# Substitutions in a nanobody against RuvC

The starting design was a 122-residue nanobody against the crossover junction endodeoxyribonuclease RuvC from Streptosporangiales.

Target: MTPQVMGIDLAAACSGIAMPRGTTHVIREPKARGKKRCLLDDLDRIDHVEEHVAGLLAHYAVDLAVIEDYAAGIKSAAAHRLAEIGGVVRLACHRAGVPIALVNVMHLKIYATGNGHAEKRDMAIAAYKRWNSAEFATDDECDAAWLRSMGMRRLGHPLEDLPQTHLAAMGKVAWPEVAEREAPC

Starting design: QVQLQESGGGLVQAGGSLRLSCAASGNLNSDWLFGWYRQAPGKERELVAGILTPDGTIYADSVKGRFTISRDNAKNTVYLQMNSLKPEDTAVYYCAVVNRYLRKDDPEYRYWGQGTQVTVSS

This is the structural model for those sequences.
Amino acid sequence: MTPQVMGIDLAAACSGIAMPRGTTHVIREPKARGKKRCLLDDLDRIDHVEEHVAGLLAHYAVDLAVIEDYAAGIKSAAAHRLAEIGGVVRLACHRAGVPIALVNVMHLKIYATGNGHAEKRDMAIAAYKRWNSAEFATDDECDAAWLRSMGMRRLGHPLEDLPQTHLAAMGKVAWPEVAEREAPC
Amino acid sequence: QVQLQESGGGLVQAGGSLRLSCAASGNLNSDWLFGWYRQAPGKERELVAGILTPDGTIYADSVKGRFTISRDNAKNTVYLQMNSLKPEDTAVYYCAVVNRYLRKDDPEYRYWGQGTQVTVSS
Repeated sequence: MTPQVMGIDLAAACSGIAMPRGTTHVIREPKARGKKRCLLDDLDRIDHVEEHVAGLLAHYAVDLAVIEDYAAGIKSAAAHRLAEIGGVVRLACHRAGVPIALVNVMHLKIYATGNGHAEKRDMAIAAYKRWNSAEFATDDECDAAWLRSMGMRRLGHPLEDLPQTHLAAMGKVAWPEVAEREAPC
Repeated sequence: QVQLQESGGGLVQAGGSLRLSCAASGNLNSDWLFGWYRQAPGKERELVAGILTPDGTIYADSVKGRFTISRDNAKNTVYLQMNSLKPEDTAVYYCAVVNRYLRKDDPEYRYWGQGTQVTVSS
């Protein structure tokens, strides 16, 4: 049985989602009511992201969600907005009974490119090279696809061959236990 | 308890159209999401179209631009408009509802219809 892994690259304005079968899309925040964002606009964003993710988890059998972790030590309005949507995404997974793996951005970059300081274009080039000329409309979708790839490898179905230097990143993740789905013995 | 009744399946020539309907019994609040799935012989059941939010939907790549899911809240009915049908769309089509706030191992998590056959001849 092919494992069903979802990759989630969280961003306040535009989160990237990689679906269990490998297609990608984004969740964009709703438009603000006026020129200055208010509490109701923040609640609309939180609600929109939660509804979208909960809906996906309801329709798809997902064995594991691999989600980009928060950047440590950053205190800003953007970090607070990210934490708000991150909380509801993690809660949606938890309520659906879907295990979560959190991946540091540096380890994601090492996995994809071998360089923990890789730029967005390096991530896209690696995907293009490794996945039969795969192209993504956004950087967020590309990162979500790499998060999904890590989860697929963890569950025994790697999507690509990678050097040992890339694979070292797999050992940096605290992988949850995942119930096996009707796998061959 | 939820019961689902599909209708509208049948035989159609390639390039034709069909509209599937699924009537749900009982009270279904916004926690319940409708979806259309299909299963061809020897294949696994797959999501064709699903409702995610009041105005959000998702489609399988193979049907994007050809199929449209819609809902009539007053009639508690969901539809699948299937246009430009191809022989590879031949399958049993199932309506389902899922509760987005229940765990997957909850026996009330998901209900299936009986299925309706769609056959597309070349």

Numbering is sequential along each chain, not an antibody scheme. All structures and outcomes here are computed predictions, untested by experiment.

The nanobody sat across the target helix spanning E50 to Y60. Binder L33, Y37, L47 and I51 surrounded target H59, while CDR3 met target E50, A54 and A58. Each round modified the best design so far, called the working design.

## Round 1: G35→L

Binder G35, in CDR1, only grazed target H59. The predicted effect of leucine was much weaker binding, and it was dropped. No reliable pose emerged, perhaps because the branched side chain crowded the histidine.

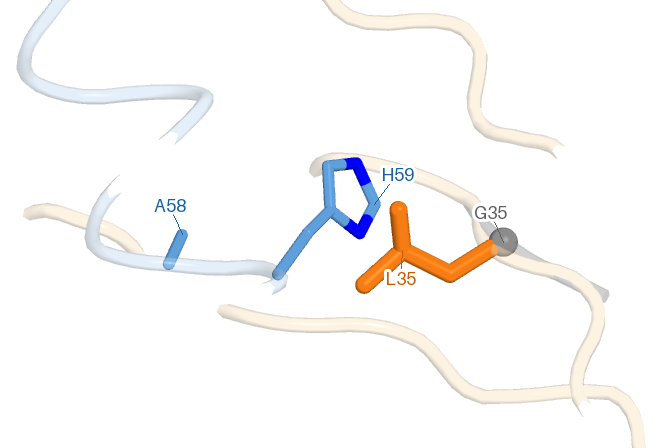
G35→L overlaid on the earlier pose, with the old side chain gray, the new one orange, and target A58 and H59 blue. In every panel, a dashed line is a polar contact in that particular model; a bond that most other predictions lack is treated as absent in the text.

## Round 2: G35→N

The same glycine beside target H59 became asparagine. On this prediction, binding was stronger, and N35 entered the working design. It hydrogen-bonded to H59 and lay against it, while binder E44 and E46 gained contacts with target T2 and R21, respectively. A compact amide may have suited the histidine better than leucine did.

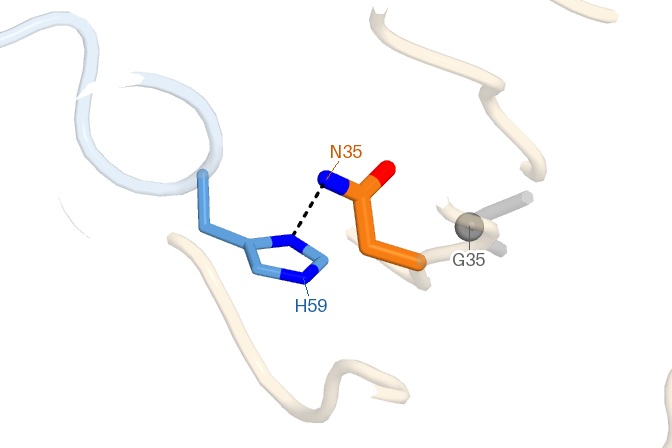
G35→N beside target H59.

## Round 3: F34→N, I51→S and L52→R

Binder F34 brushed target H59, the I51 backbone hydrogen-bonded to that histidine, and L52 rested on target H52, G55 and L56. The variant was predicted to bind far more loosely and was discarded. It could not be placed with confidence. Putting a charge on the leucine's patch may have hurt, but no substitution was isolated.

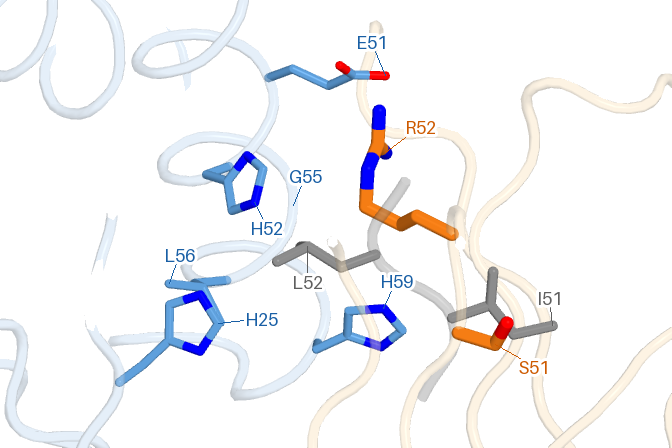
L52→R and I51→S overlaid on the earlier pose, near target H52, G55, L56 and H59.

## Round 4: K104→R

Binder K104, in CDR3, formed a salt bridge with target D63, lay against A61 and hydrogen-bonded to the A61 and V62 backbone, near the target's positive R181. Predicted affinity fell sharply with arginine, so lysine stayed. No dependable pose was found. Since the charge was preserved, the bulkier guanidinium group may have fitted poorly.

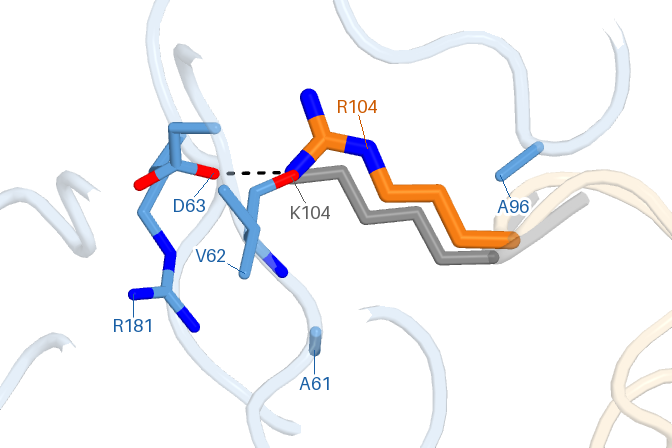
K104→R with target A61, V62, D63 and R181.

## Round 5: R100→K, Y101→R and D105→Y

In CDR3, R100 paired with target E51 and touched A54, binder Y101 hydrogen-bonded to target E50, and binder D105 had no lasting partner. Together the substitutions improved modelled binding, and all three were carried forward.

K100 preserved the old contacts, R101 formed salt bridges with target E50 and E51, and Y105 leaned on target R181, although binder T53 left target E51. Extra positive charge facing two glutamates plausibly helped, but the gain belonged to the set.

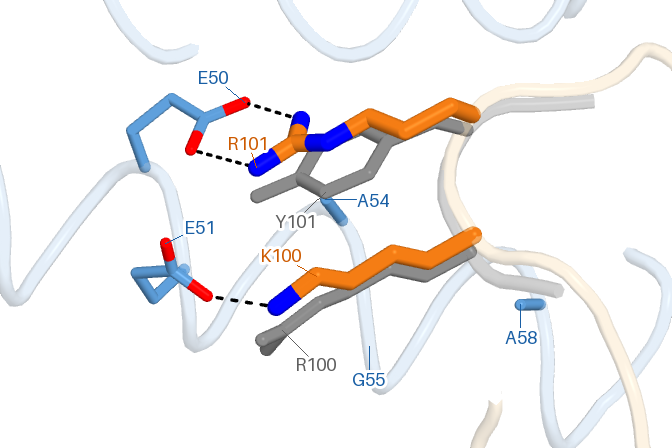
R100→K and Y101→R with target E50, E51 and A54.

## Round 6: Y109→I

Binder Y109 hydrogen-bonded to the backbone of target A58. With isoleucine, the binder was expected to bind about as tightly, and tyrosine was retained. I109 made no persistent contact, while binder K104 gained a backbone bond to target A96 and a few other contacts lapsed. The tyrosine's bond appeared dispensable.

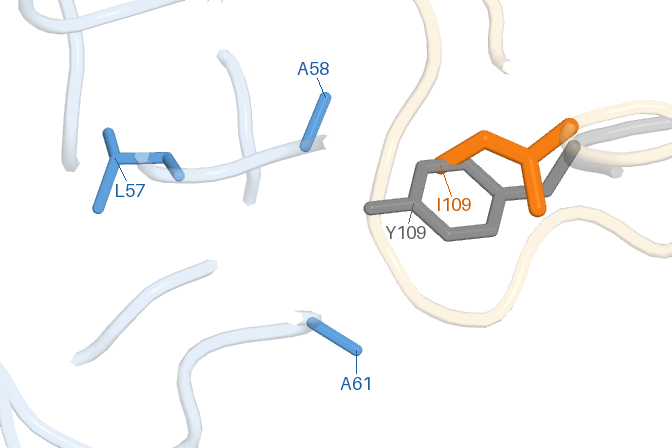
Y109→I near target L57, A58 and A61.

## Round 7: G50→Q

Binder G50, in CDR2, scarcely reached target H59. The computed effect of glutamine was much weaker binding, and it was set aside. No convincing pose resulted, possibly because there was little room for a side chain.

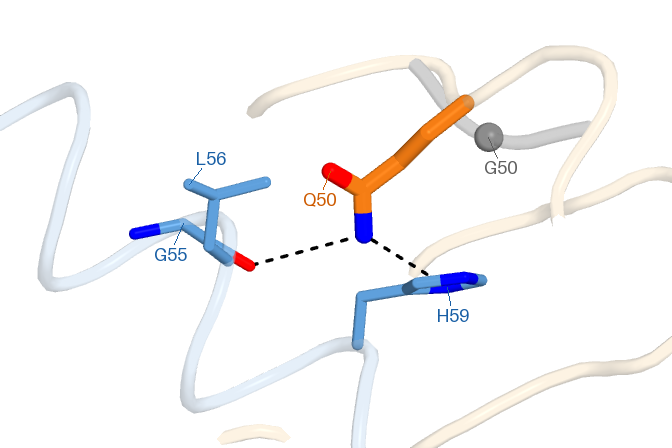
G50→Q near target G55, L56 and H59.

## Round 8: K104→S

Binder K104 now held target D63 by a salt bridge and A61 by packing and a backbone hydrogen bond. On this prediction, serine weakened binding greatly and was rejected. S104 merely skimmed target A96, and binder R101 lost its bridge to target E51. Short, neutral serine presumably lacked both the reach and the charge to engage D63.

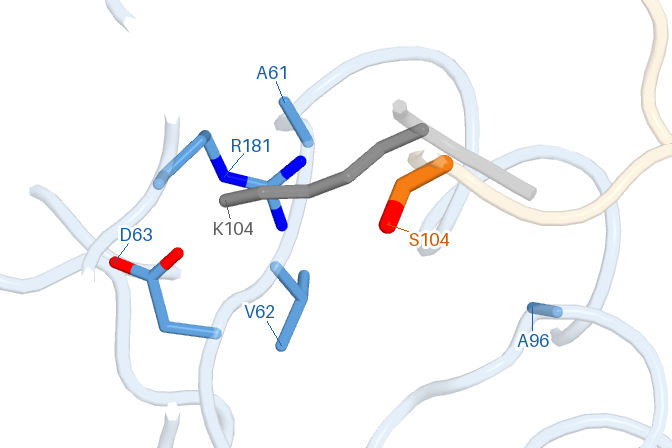
K104→S with target A61, D63 and A96.

## Round 9: K104→P

Proline replaced the same lysine, the partner of target A61 and D63. Predicted binding was far looser than for the working design, which stood. P104 hardly met target A96, and several contacts elsewhere disappeared. Loss of the salt bridge was again a likely cause, and proline may also have constrained the loop.

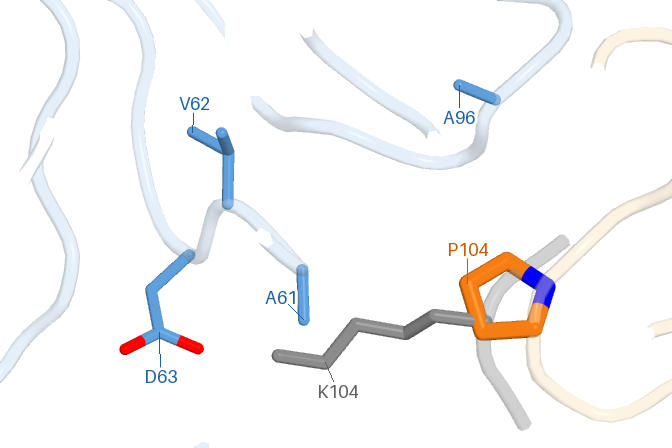
K104→P with target A61, V62, D63 and A96.

## Round 10: Y105→K

Binder Y105 lay against target R181. Predicted affinity stayed about level with lysine, which was not adopted. K105 found no stable partner, while binder R103 and K104 gained hydrogen bonds to the target and binder E44 and R110 each lost one. These shifts may have cancelled out.

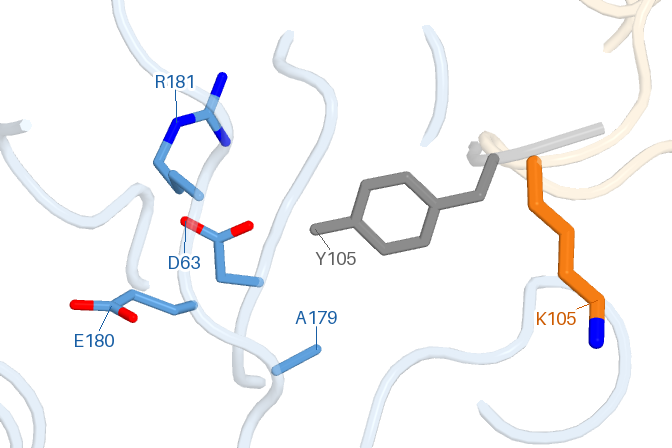
Y105→K near target D63, E180 and R181.

## Round 11: Y105→S

Serine removed the binder ring that had rested on target R181. The variant was modelled as binding about equally well, and Y105 remained. S105 had no lasting contact and nothing else changed. The ring thus seemed to contribute little, though removing the original aspartate could still have mattered in round 5.

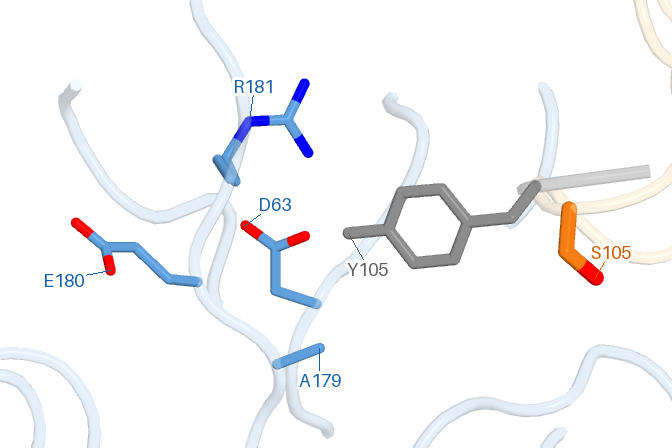
Y105→S near target A179, E180 and R181.

## Round 12: G50→Y

Binder G50, in marginal contact with target H59, became tyrosine. The binder was expected to bind much less tightly, so glycine stayed. Y50 pressed against target L56, H59 and Y60 and hydrogen-bonded to Y60, but binder I58 lost its hold on L56 and H59. The ring probably made its contacts by displacing a better arrangement.

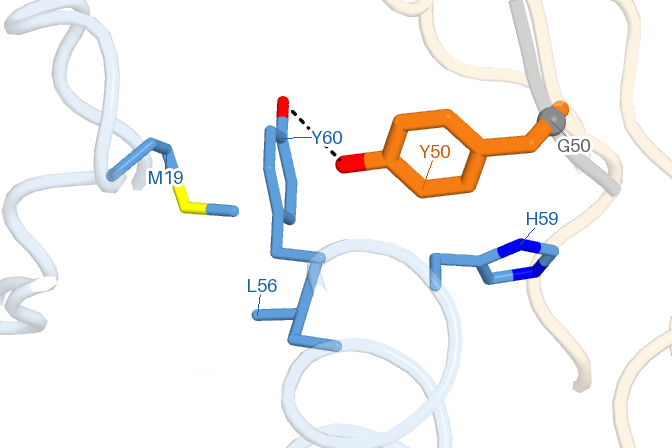
G50→Y with target L56, H59 and Y60.

## Round 13: N35→G

Binder N35, which touched and hydrogen-bonded to target H59, reverted to glycine. The predicted effect was stronger binding, and G35 rejoined the working design.

Glycine only brushed H59, but binder T53, I58 and D61 gained contacts with target H52, H25 and T23, respectively, as I58 left target H59 and Y60. The opposite substitution had been favored in round 2. The intervening CDR3 changes may have altered the seating, but the contacts did not clearly explain the reversal.

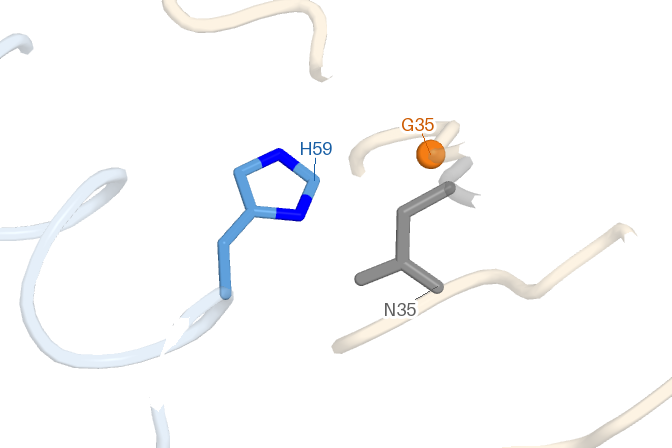
N35→G beside target H59.

## Round 14: K104→P

With G35 restored, proline again replaced binder K104, which engaged target A61, V62 and D63. On this prediction, binding was weaker, and lysine was kept. P104 nestled against target A61 and A96 but lacked the salt bridge. That packing may explain why the penalty was smaller than in round 9.

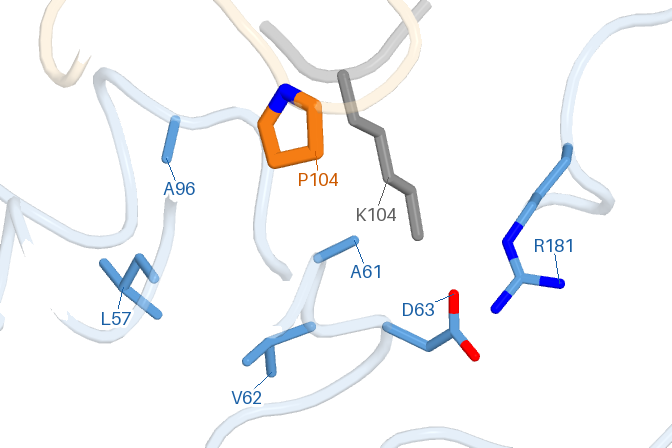
K104→P with target A61, D63 and A96.

## Round 15: L33→S

Binder L33, in CDR1, covered target G55 and H59. Serine was predicted to loosen binding and was not taken forward. S33 made only glancing contact with H59. Although binder K100 picked up target G55, this apparently did not replace the leucine's nonpolar cover of the helix.

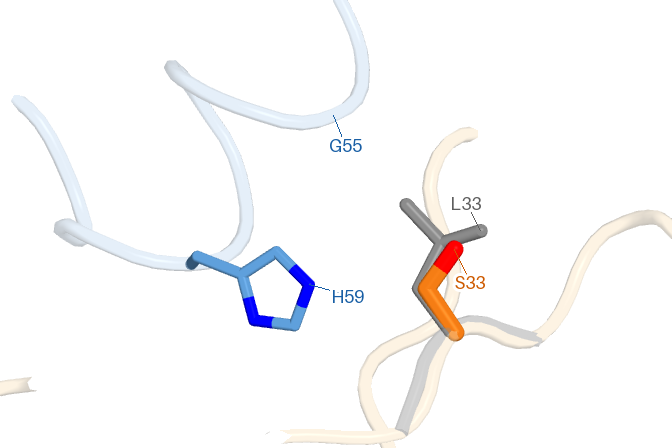
L33→S with target G55 and H59.

## Round 16: I51→N, K104→Q and R110→A

The backbone of binder I51 bonded to target H59, binder K104 engaged target A61, V62 and D63, and binder R110 hydrogen-bonded to the target backbone at A58 and H59. Predicted affinity dropped steeply, and the set was discarded.

N51 preserved its backbone bond, whereas A110 lost contact. Q104 bonded to the target backbone at L57, Y60, V62 and A96 but made no salt bridge. Removing two positive side chains may have outweighed the new bonds, though individual effects could not be separated.

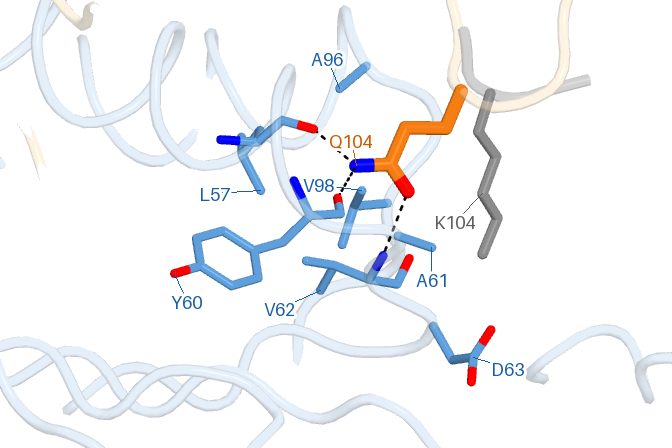
K104→Q with target L57, Y60, V62, D63 and A96.

## Round 17: R103→W

Binder R103 hydrogen-bonded to the backbone of target H94 and lay along A96 and G97. With tryptophan, the binder was expected to bind less tightly, so arginine stayed. W103 touched target L57, A58, A61, V62, A96 and V98, but the H94 bond vanished and binder K104 lost its packing against A61. The ring may have intruded on the lysine's site.

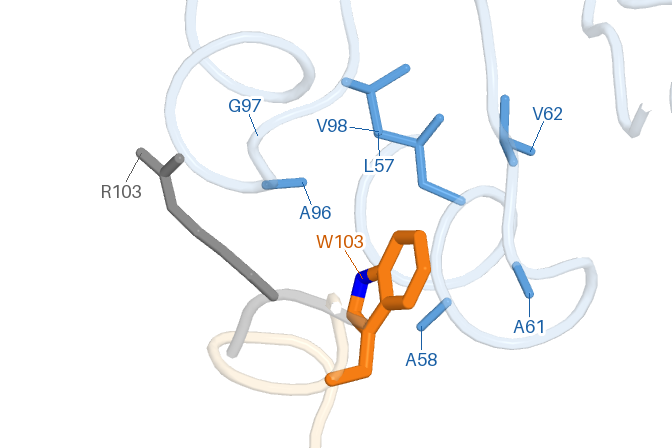
R103→W with target L57, A61, V62 and A96.

## The final design

The best design came from round 13 and carried R100→K, Y101→R and D105→Y. It was predicted to bind far better than the start, with a confidently modelled interface.

Final design: QVQLQESGGGLVQAGGSLRLSCAASGNLNSDWLFGWYRQAPGKERELVAGILTPDGTIYADSVKGRFTISRDNAKNTVYLQMNSLKPEDTAVYYCAVVNKRLRKYDPEYRYWGQGTQVTVSS

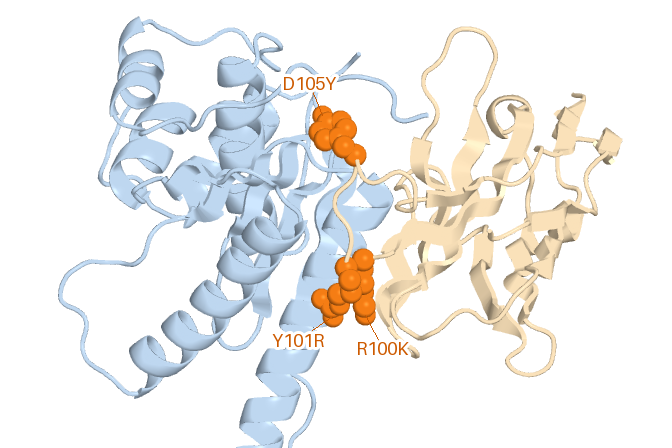
The final complex, with the target pale blue, the binder pale orange and side chains that differ from the start as orange spheres.

## What the target wants

The predictions favored a close fit around target H59, with leucine at binder position 33 and glycine at 50. Position 35 accepted glycine or asparagine depending on context, with glycine preferred alongside the final CDR3. Binder L47 and L52 also lined this helix, though neither was varied alone.

On either side, the predictions favored a positive CDR3: lysine specifically at 104 for target D63, arginine at 103 for the target H94 backbone, and the set containing K100 and R101 near target A54 and E50. Binder positions 105 and 109 tolerated the replacements tried.

The changes to avoid, on these predictions, were leucine at 35, large side chains at 50, serine at 33, tryptophan at 103 and replacement of K104. Extra contacts did not ensure better predicted binding when they came at the expense of existing ones.